# Mutating a nanobody against an acetolactate synthase small subunit

Target, the acetolactate synthase small subunit of Tamilnaduibacter salinus: MTEFGHQHRFHCIMQDEPAAMERLCQVVRVRGFRLEALAMGRDAGRLTLAFTATGQRSPAMLQSQLEKLISVESVTCAPPESARQTA

Starting nanobody binder, numbered sequentially along its chain: EVQLVESGGGLVQAGGSLRLFCAASGFTIGSYDIAWLRQAPGKRREWVALIDTGGSANYADSVKDRFTISRDNAKNTVSLQMNSLKPEDTAIYFCARTIDGIADLWGQGTQVTVSS

Predicted structure:
């Protein structure tokens, strides 16, 4: 990965409505990030999404936009993946 | 100026019914998907019901078959009929105008309290 693209790891908990994942993915793309990996699971009757997105814009801004989705219950963002992998 | 205003909240005994109303001013409610959400003390906000512009309704599993969302475009309102209420339905209820699943306008909320 070059210095112009940083990986950001997100964890999102959502209610399981039919378009939930589709709406999340749209927000990621519209805000200028590219999805690199996505894992979905069910936890206590809710949709759990762990995903990696690359971009040069603020991950906090993306988190804020995802939190506006009516089906999103929580969003957390981990430190950039590239920062952890530098050795 | 655009607004959503909720009404119809209150105190009701378990097993009872309430009807909430969401009135739009400054825009045509029929042009938007409208959602009801709720937030109980110490819990996260959760989606309850959505009605699309075509009148198709979707519900959270916890309220399905007990709650009915409907719209009255002539009165510029959306309503939520809540039947067979349970103490776990106690919450502040909000209506929201949504575009692609994102709320861009919220009402102030109305308290619903269900006593056992």
């Amino acid at each position: 990965m070059t210095e112009f693209g940083h990986q950001h790891r997100f964890h999102c908990i959502m209610q399981d409505e039919p378009a939930a994942m589709e709406r999340l993915c749209q927000v990621v793309r519209v805000r200028g990030f590219r999805l690199e990996a996505l894992a979905m699971g069910r936890d206590a009757g809710r949709l759990t999404l762990a995903f990696t997105a690359t971009g040069q814009r603020s991950p906090a801004m993306l988190q804020s936009q995802l939190e506006k989705l009516i089906s999103v219950e929580s969003v957390t963002c981990a430190p950039p993946e590239s920062a952890r992998q530098t050795a | 100026e655009v607004q959503l205003v909720e009404s119809g909240g209150g105190l009701v005994q378990a097993g009872g019914s309430l009807r909430l109303f969401c009135a739009a001013s400054g825009f045509t409610i029929g042009s938007y998907d409208i959602a009801w959400l709720r937030q109980a003390p110490g819990k996260r906000r959760e989606w309850v019901a959505l009605i699309d512009t075509g009148g198709s309704a979707n519900y959270a599993d916890s309220v399905k078959d007990r709650f009915t969302i409907s719209r009255d475009n002539a009165k510029n309102t959306v309503s939520l009929q809540m039947n067979s209420l349970k103490p776990e339905d106690t919450a502040i209820y909000f209506c929201a105008r949504t575009i692609d699943g994102i709320a861009d306008l919220w009402g102030q909320g109305t308290q619903v309290t269900v006593s056992s």

All structures and effects on binding are estimates from computational prediction, and none was measured.

## G30S and D100N

Binder G30 in CDR1 had no stable target contact, while D100 in CDR3 grazed target R23, Q26 and L69. The pair was predicted to be tolerated, without benefit, so the starting design remained the parent sequence. S30 made no lasting contact, and the amide of N100 hydrogen-bonded to target Q26, apparently to little effect.

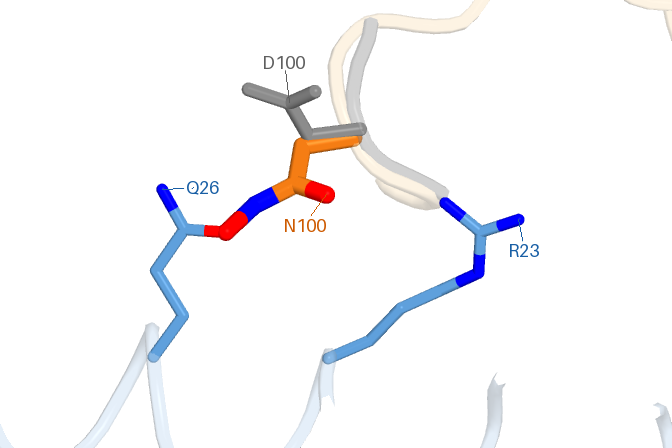
D100N with target R23 and Q26, showing the old side chain in gray, the new one in orange and target residues in blue. These views use one predicted model apiece and draw its polar contacts as dashes; the discussion ignores those that don't recur across predictions.

## L50I and I102M

L50 in CDR2 brushed target I70, and I102 in CDR3 packed against target K68 and L69. The mutant performed like its parent in silico and was not kept. I50 still only brushed I70, while the longer, flexible M102 also reached target V27 and Q65. Hydrogen bonds formed from binder D100 to target R23 and between the backbones of binder A103 and target K68, yet brought no predicted gain.

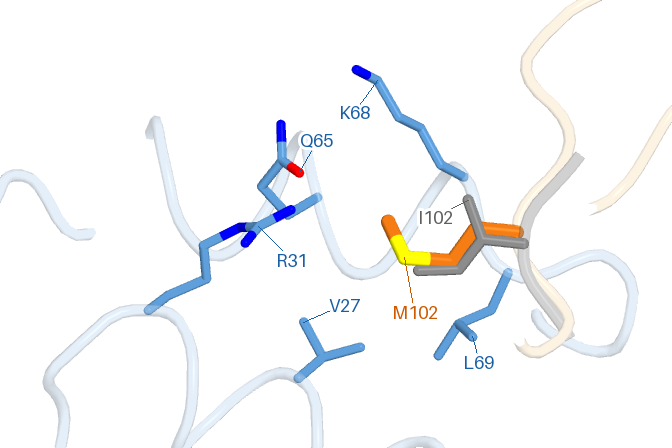
I102M with target V27, R31, Q65, K68 and L69.

## I102L and D104S

In CDR3, I102 rested on target K68 and L69, whereas D104 had no regular partner. These mutations were predicted to destabilize the complex and were dropped. No reliable binding pose emerged, so altered branching at 102 and lost charge at 104 both remained possible causes.

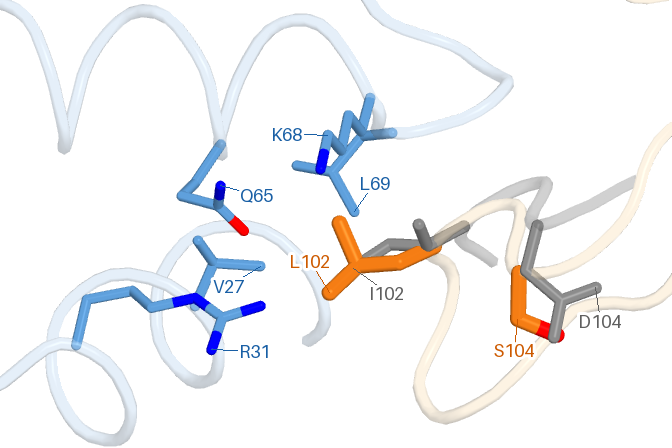
I102L and D104S with target V27, R31, Q65, K68 and L69.

## D100N and G101D

Binder D100 lay lightly against the target, and its neighbor G101 made a backbone-to-backbone hydrogen bond with target I70. A large predicted loss followed, and the mutant could not be docked with confidence. Because D100N had been tolerated alongside G30S, the aspartate at 101 was the likelier cause.

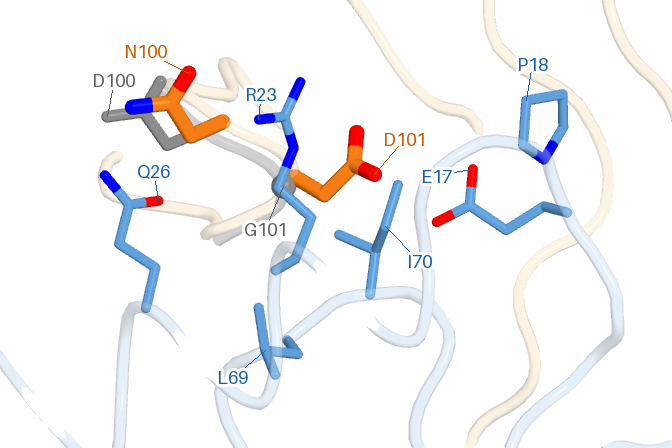
D100N and G101D with target E17, P18, R23, Q26, L69 and I70.

## I29L and D33R

Neither CDR1 residue, I29 or D33, touched the target consistently. The mutant outperformed in silico and became the parent sequence. L29 stayed out of contact, but R33 formed a salt bridge with target E17, despite lying near the like-charged target R23. Binder W47 gained packing and a hydrogen bond with target S71. Removing an acid near E17 may have helped, although the two mutations were not separated.

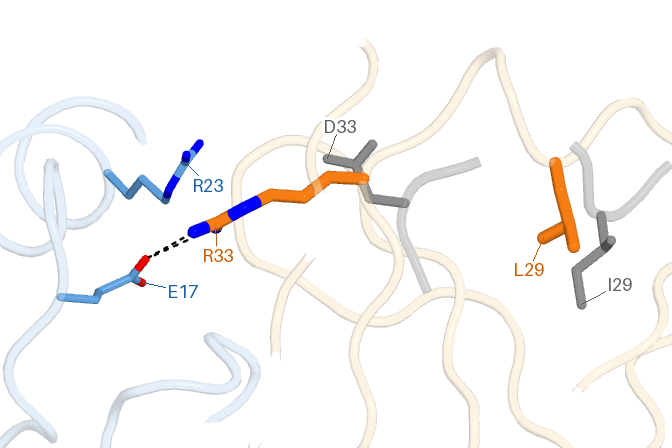
I29L and D33R with target E17 and R23.

## L50F and G101D

Binder L50 now packed against target E17, while G101 held the backbone of target I70. The pair was predicted to be severely damaging and was discarded. Its pose was uncertain, as with the earlier G101D mutant, which again cast suspicion on the aspartate without clearing the bulky phenylalanine.

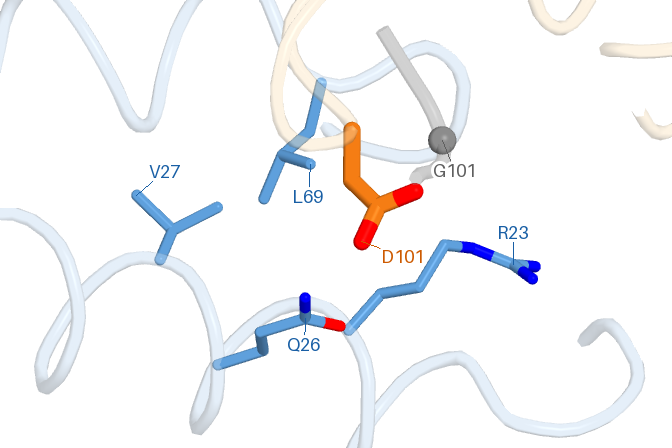
G101D with target R23, Q26, V27 and L69.

## R33Y and G101V

Binder R33 paired with target E17, and G101 bonded to target I70. The mutant was expected to reduce affinity sharply, so the parent sequence stood. No dependable pose was found. Tyrosine could not form the salt bridge, and branched valine may have restricted a backbone that needed glycine's freedom.

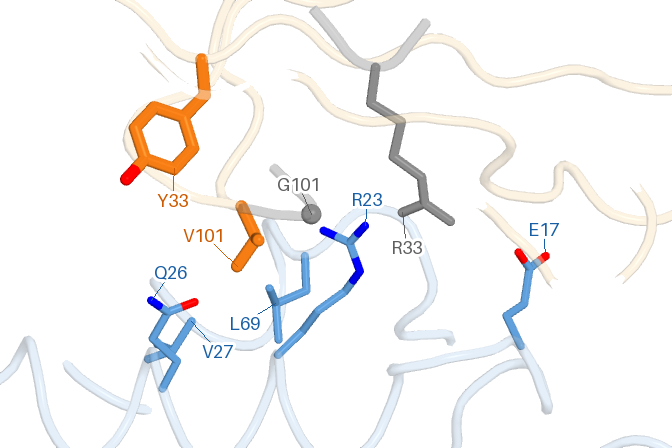
R33Y and G101V with target E17, R23, Q26, V27 and L69.

## T98L and I102W

In CDR3, T98 packed against target I70, and I102 against target K68 and L69. This mutant underperformed heavily in silico and was set aside. Its placement was unresolved; the large, rigid tryptophan may have fitted poorly, though leucine could also have contributed.

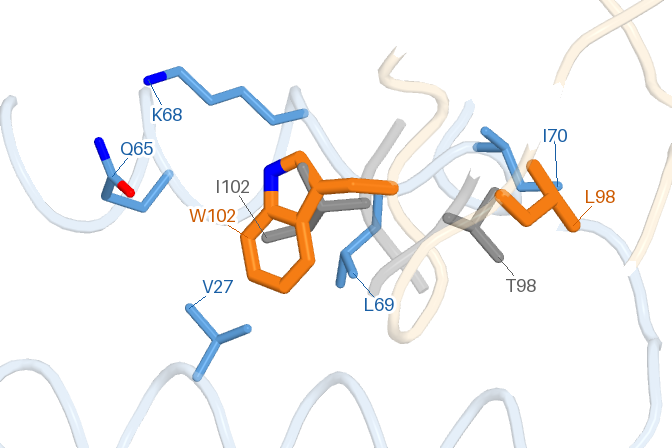
T98L and I102W with target V27, Q65, K68, L69 and I70.

## L50Q and A103Y

Binder L50 leaned on target E17, and A103 in CDR3 skimmed target K68 and I70. The mutations were predicted to destabilize the complex greatly and were not retained. With no trustworthy pose, either added polarity at 50 or added bulk at 103 could have been responsible.

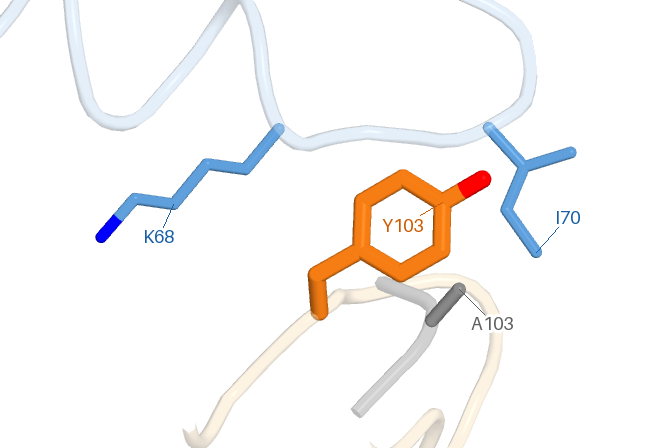
A103Y with target K68 and I70.

## G101Y and I102R

Binder G101 and I102 together engaged target K68, L69 and I70. Replacing both gave a large predicted loss, leaving the parent sequence in place. Y101 kept the backbone bond and packed against target R23 and I70. R102 kept its packing and hydrogen-bonded to target Q65, but approached the positive target R31. Binder R33 lost its salt bridge and W47 its bond to target S71. These losses and charge repulsion may have outweighed the new contacts.

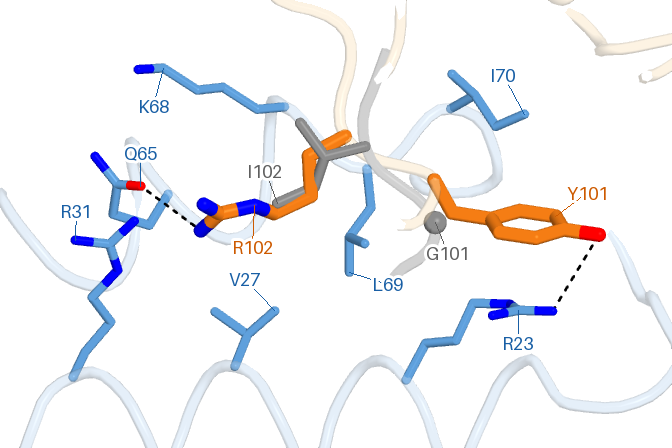
G101Y and I102R with target R23, V27, R31, Q65, K68, L69 and I70.

## I102V and A103P

Binder I102 covered target K68 and L69, with A103 at the fringe of the contact. The pair was predicted to be highly damaging and was abandoned. No convincing pose remained. Valine shortened the side chain, while proline constrained the backbone and removed its amide hydrogen, and either might have unsettled CDR3.

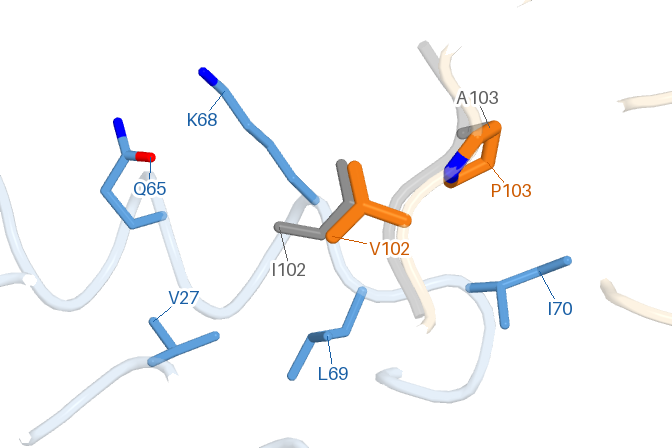
I102V and A103P with target V27, Q65, K68, L69 and I70.

## N58E and G101Y

N58 in CDR2 packed against target P18, and G101 bonded to target I70. The mutant underperformed in silico and was not adopted. E58 brought negative charge close to target E17. Y101 preserved the backbone bond and lay against target E17, R23 and I70, but binder T98 lost its packing on I70. The R33 salt bridge and the bond from W47 to target S71 vanished again, suggesting that the tyrosine disturbed the surrounding interface.

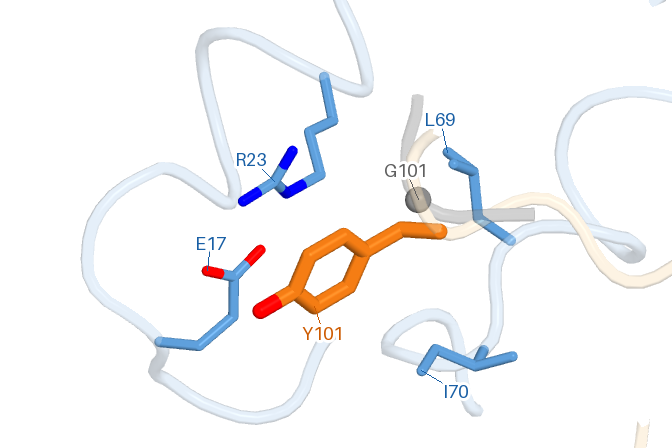
G101Y with target E17, R23, L69 and I70.

## T98L and I102M

Binder T98 contacted target I70, while I102 contacted target K68 and L69. These mutations were expected to enhance affinity and entered the parent sequence. Both new residues kept the same partners, although binder D100 stopped packing against target Q26. Leucine plausibly suited the nonpolar I70 better than threonine did, and methionine could adapt to its neighbors. Neither mutation had helped in its earlier pairing, so the credit could not be divided.

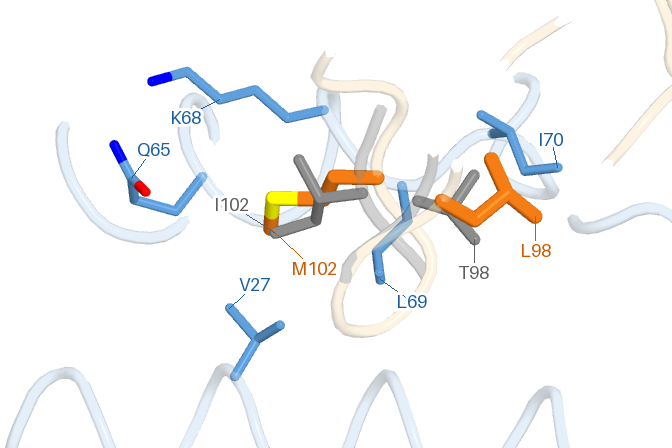
T98L and I102M with target V27, Q65, K68, L69 and I70.

## R33Q and I99V

Binder R33 bridged to target E17 while sitting near target R23; I99 in CDR3 had no persistent contact. The pair was predicted to be advantageous and was carried forward. Q33 gave up the salt bridge and only grazed R23, and V99 remained out of contact. A neutral residue may have suited a site flanked by opposite charges, though an indirect effect of V99 was also possible.

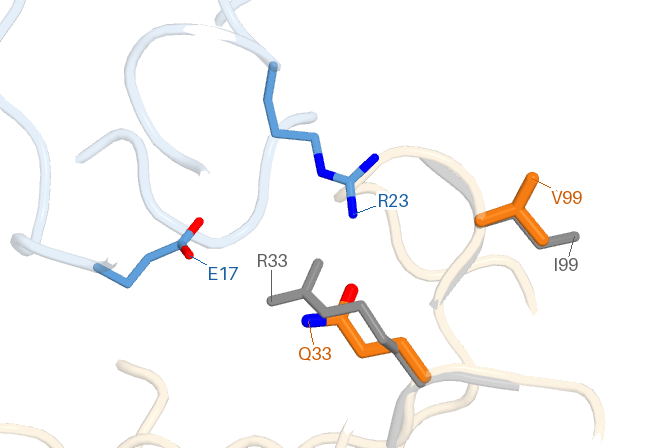
R33Q and I99V with target E17 and R23.

## L98T and G101R

Binder L98 and G101 both engaged target I70, through side chain and backbone respectively. The mutant fell far below its parent in silico and was rejected. T98 now scarcely reached I70. R101 kept the backbone bond and formed a salt bridge with target E17, but lay against the positive target R23. Binder L50 and N58 lost their packing, and W47 its bond to target S71, probably costing more than the bridge supplied.

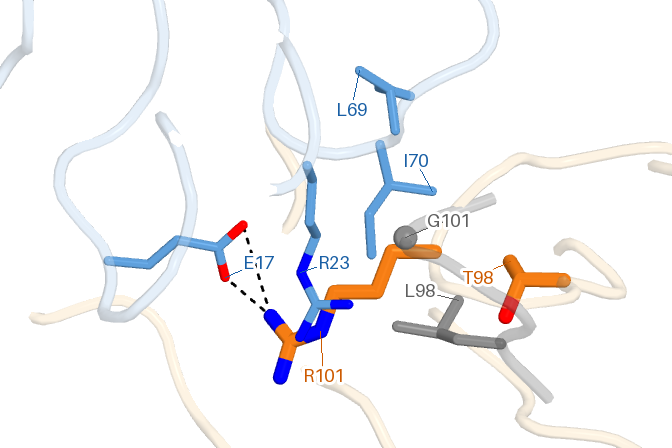
L98T and G101R with target E17, R23, L69 and I70.

## N58M and L98Y

Binder N58 rested on target P18, and L98 on target I70. The result was a steep predicted loss, and neither mutation was kept. No credible pose was obtained. Tyrosine may have been too large beside I70, but methionine's part could not be excluded.

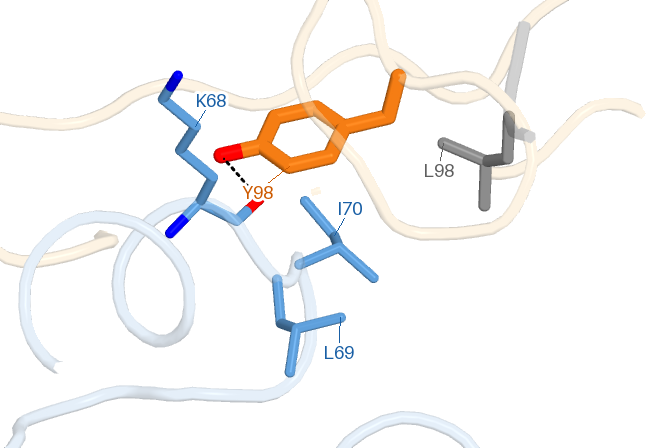
L98Y with target K68, L69 and I70.

## N58K and D100Y

Binder N58 packed against target P18, while D100 made glancing contact with target R23, Q26 and L69. This pair was expected to reduce affinity greatly, and the parent sequence was retained. The pose was too uncertain for contacts to explain the loss.

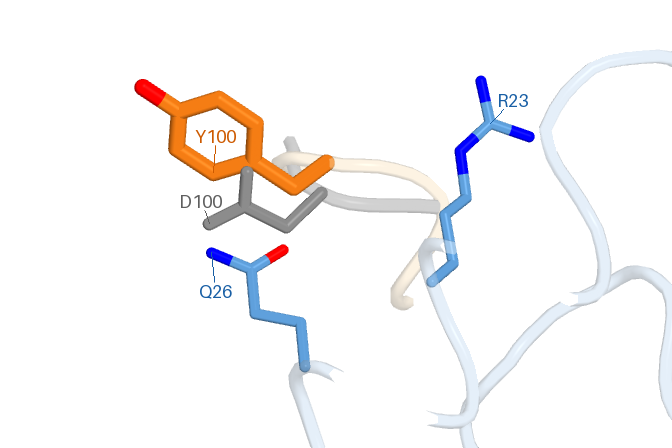
D100Y with target R23 and Q26.

## The resulting design

The best design carried I29L, D33Q, T98L, I99V and I102M. It far outperformed the starting nanobody in silico, with moderate confidence in its predicted interface.

Final sequence: EVQLVESGGGLVQAGGSLRLFCAASGFTLGSYQIAWLRQAPGKRREWVALIDTGGSANYADSVKDRFTISRDNAKNTVSLQMNSLKPEDTAIYFCARLVDGMADLWGQGTQVTVSS

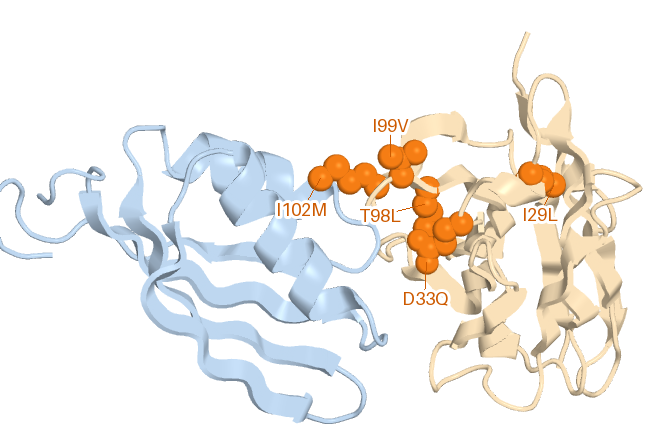
The final complex, with the target in pale blue, the binder in pale orange and side chains that differ from the start as orange spheres.

## What the predictions favor against this target

The predictions favored nonpolar packing around target I70, supplied by binder L37, W47 and L98, together with a backbone hydrogen bond from G101. Beside these, flexible M102 covered target K68 and L69. Framework W47 also hydrogen-bonded to target Q15 and S71 and packed against E17. Binder L50, N58 and R44 completed the interface at target E17, P18 and E73, respectively.

Glycine was the preferred residue at binder position 101: every mutant replacing it underperformed, even when the backbone bond survived. Medium-sized hydrophobic side chains were favored at 98 and 102, and neutral glutamine at 33, near target E17 and R23.

Predicted losses accompanied aromatic residues at 50, 98 and 100 through 103, proline at 103, arginine at 102 near target R31, and every replacement of N58. Since mutations came in pairs, these warnings remain inferences. Overall, the predictions favored preserving the fit around target I70 over adding salt bridges or hydrogen bonds at its edges.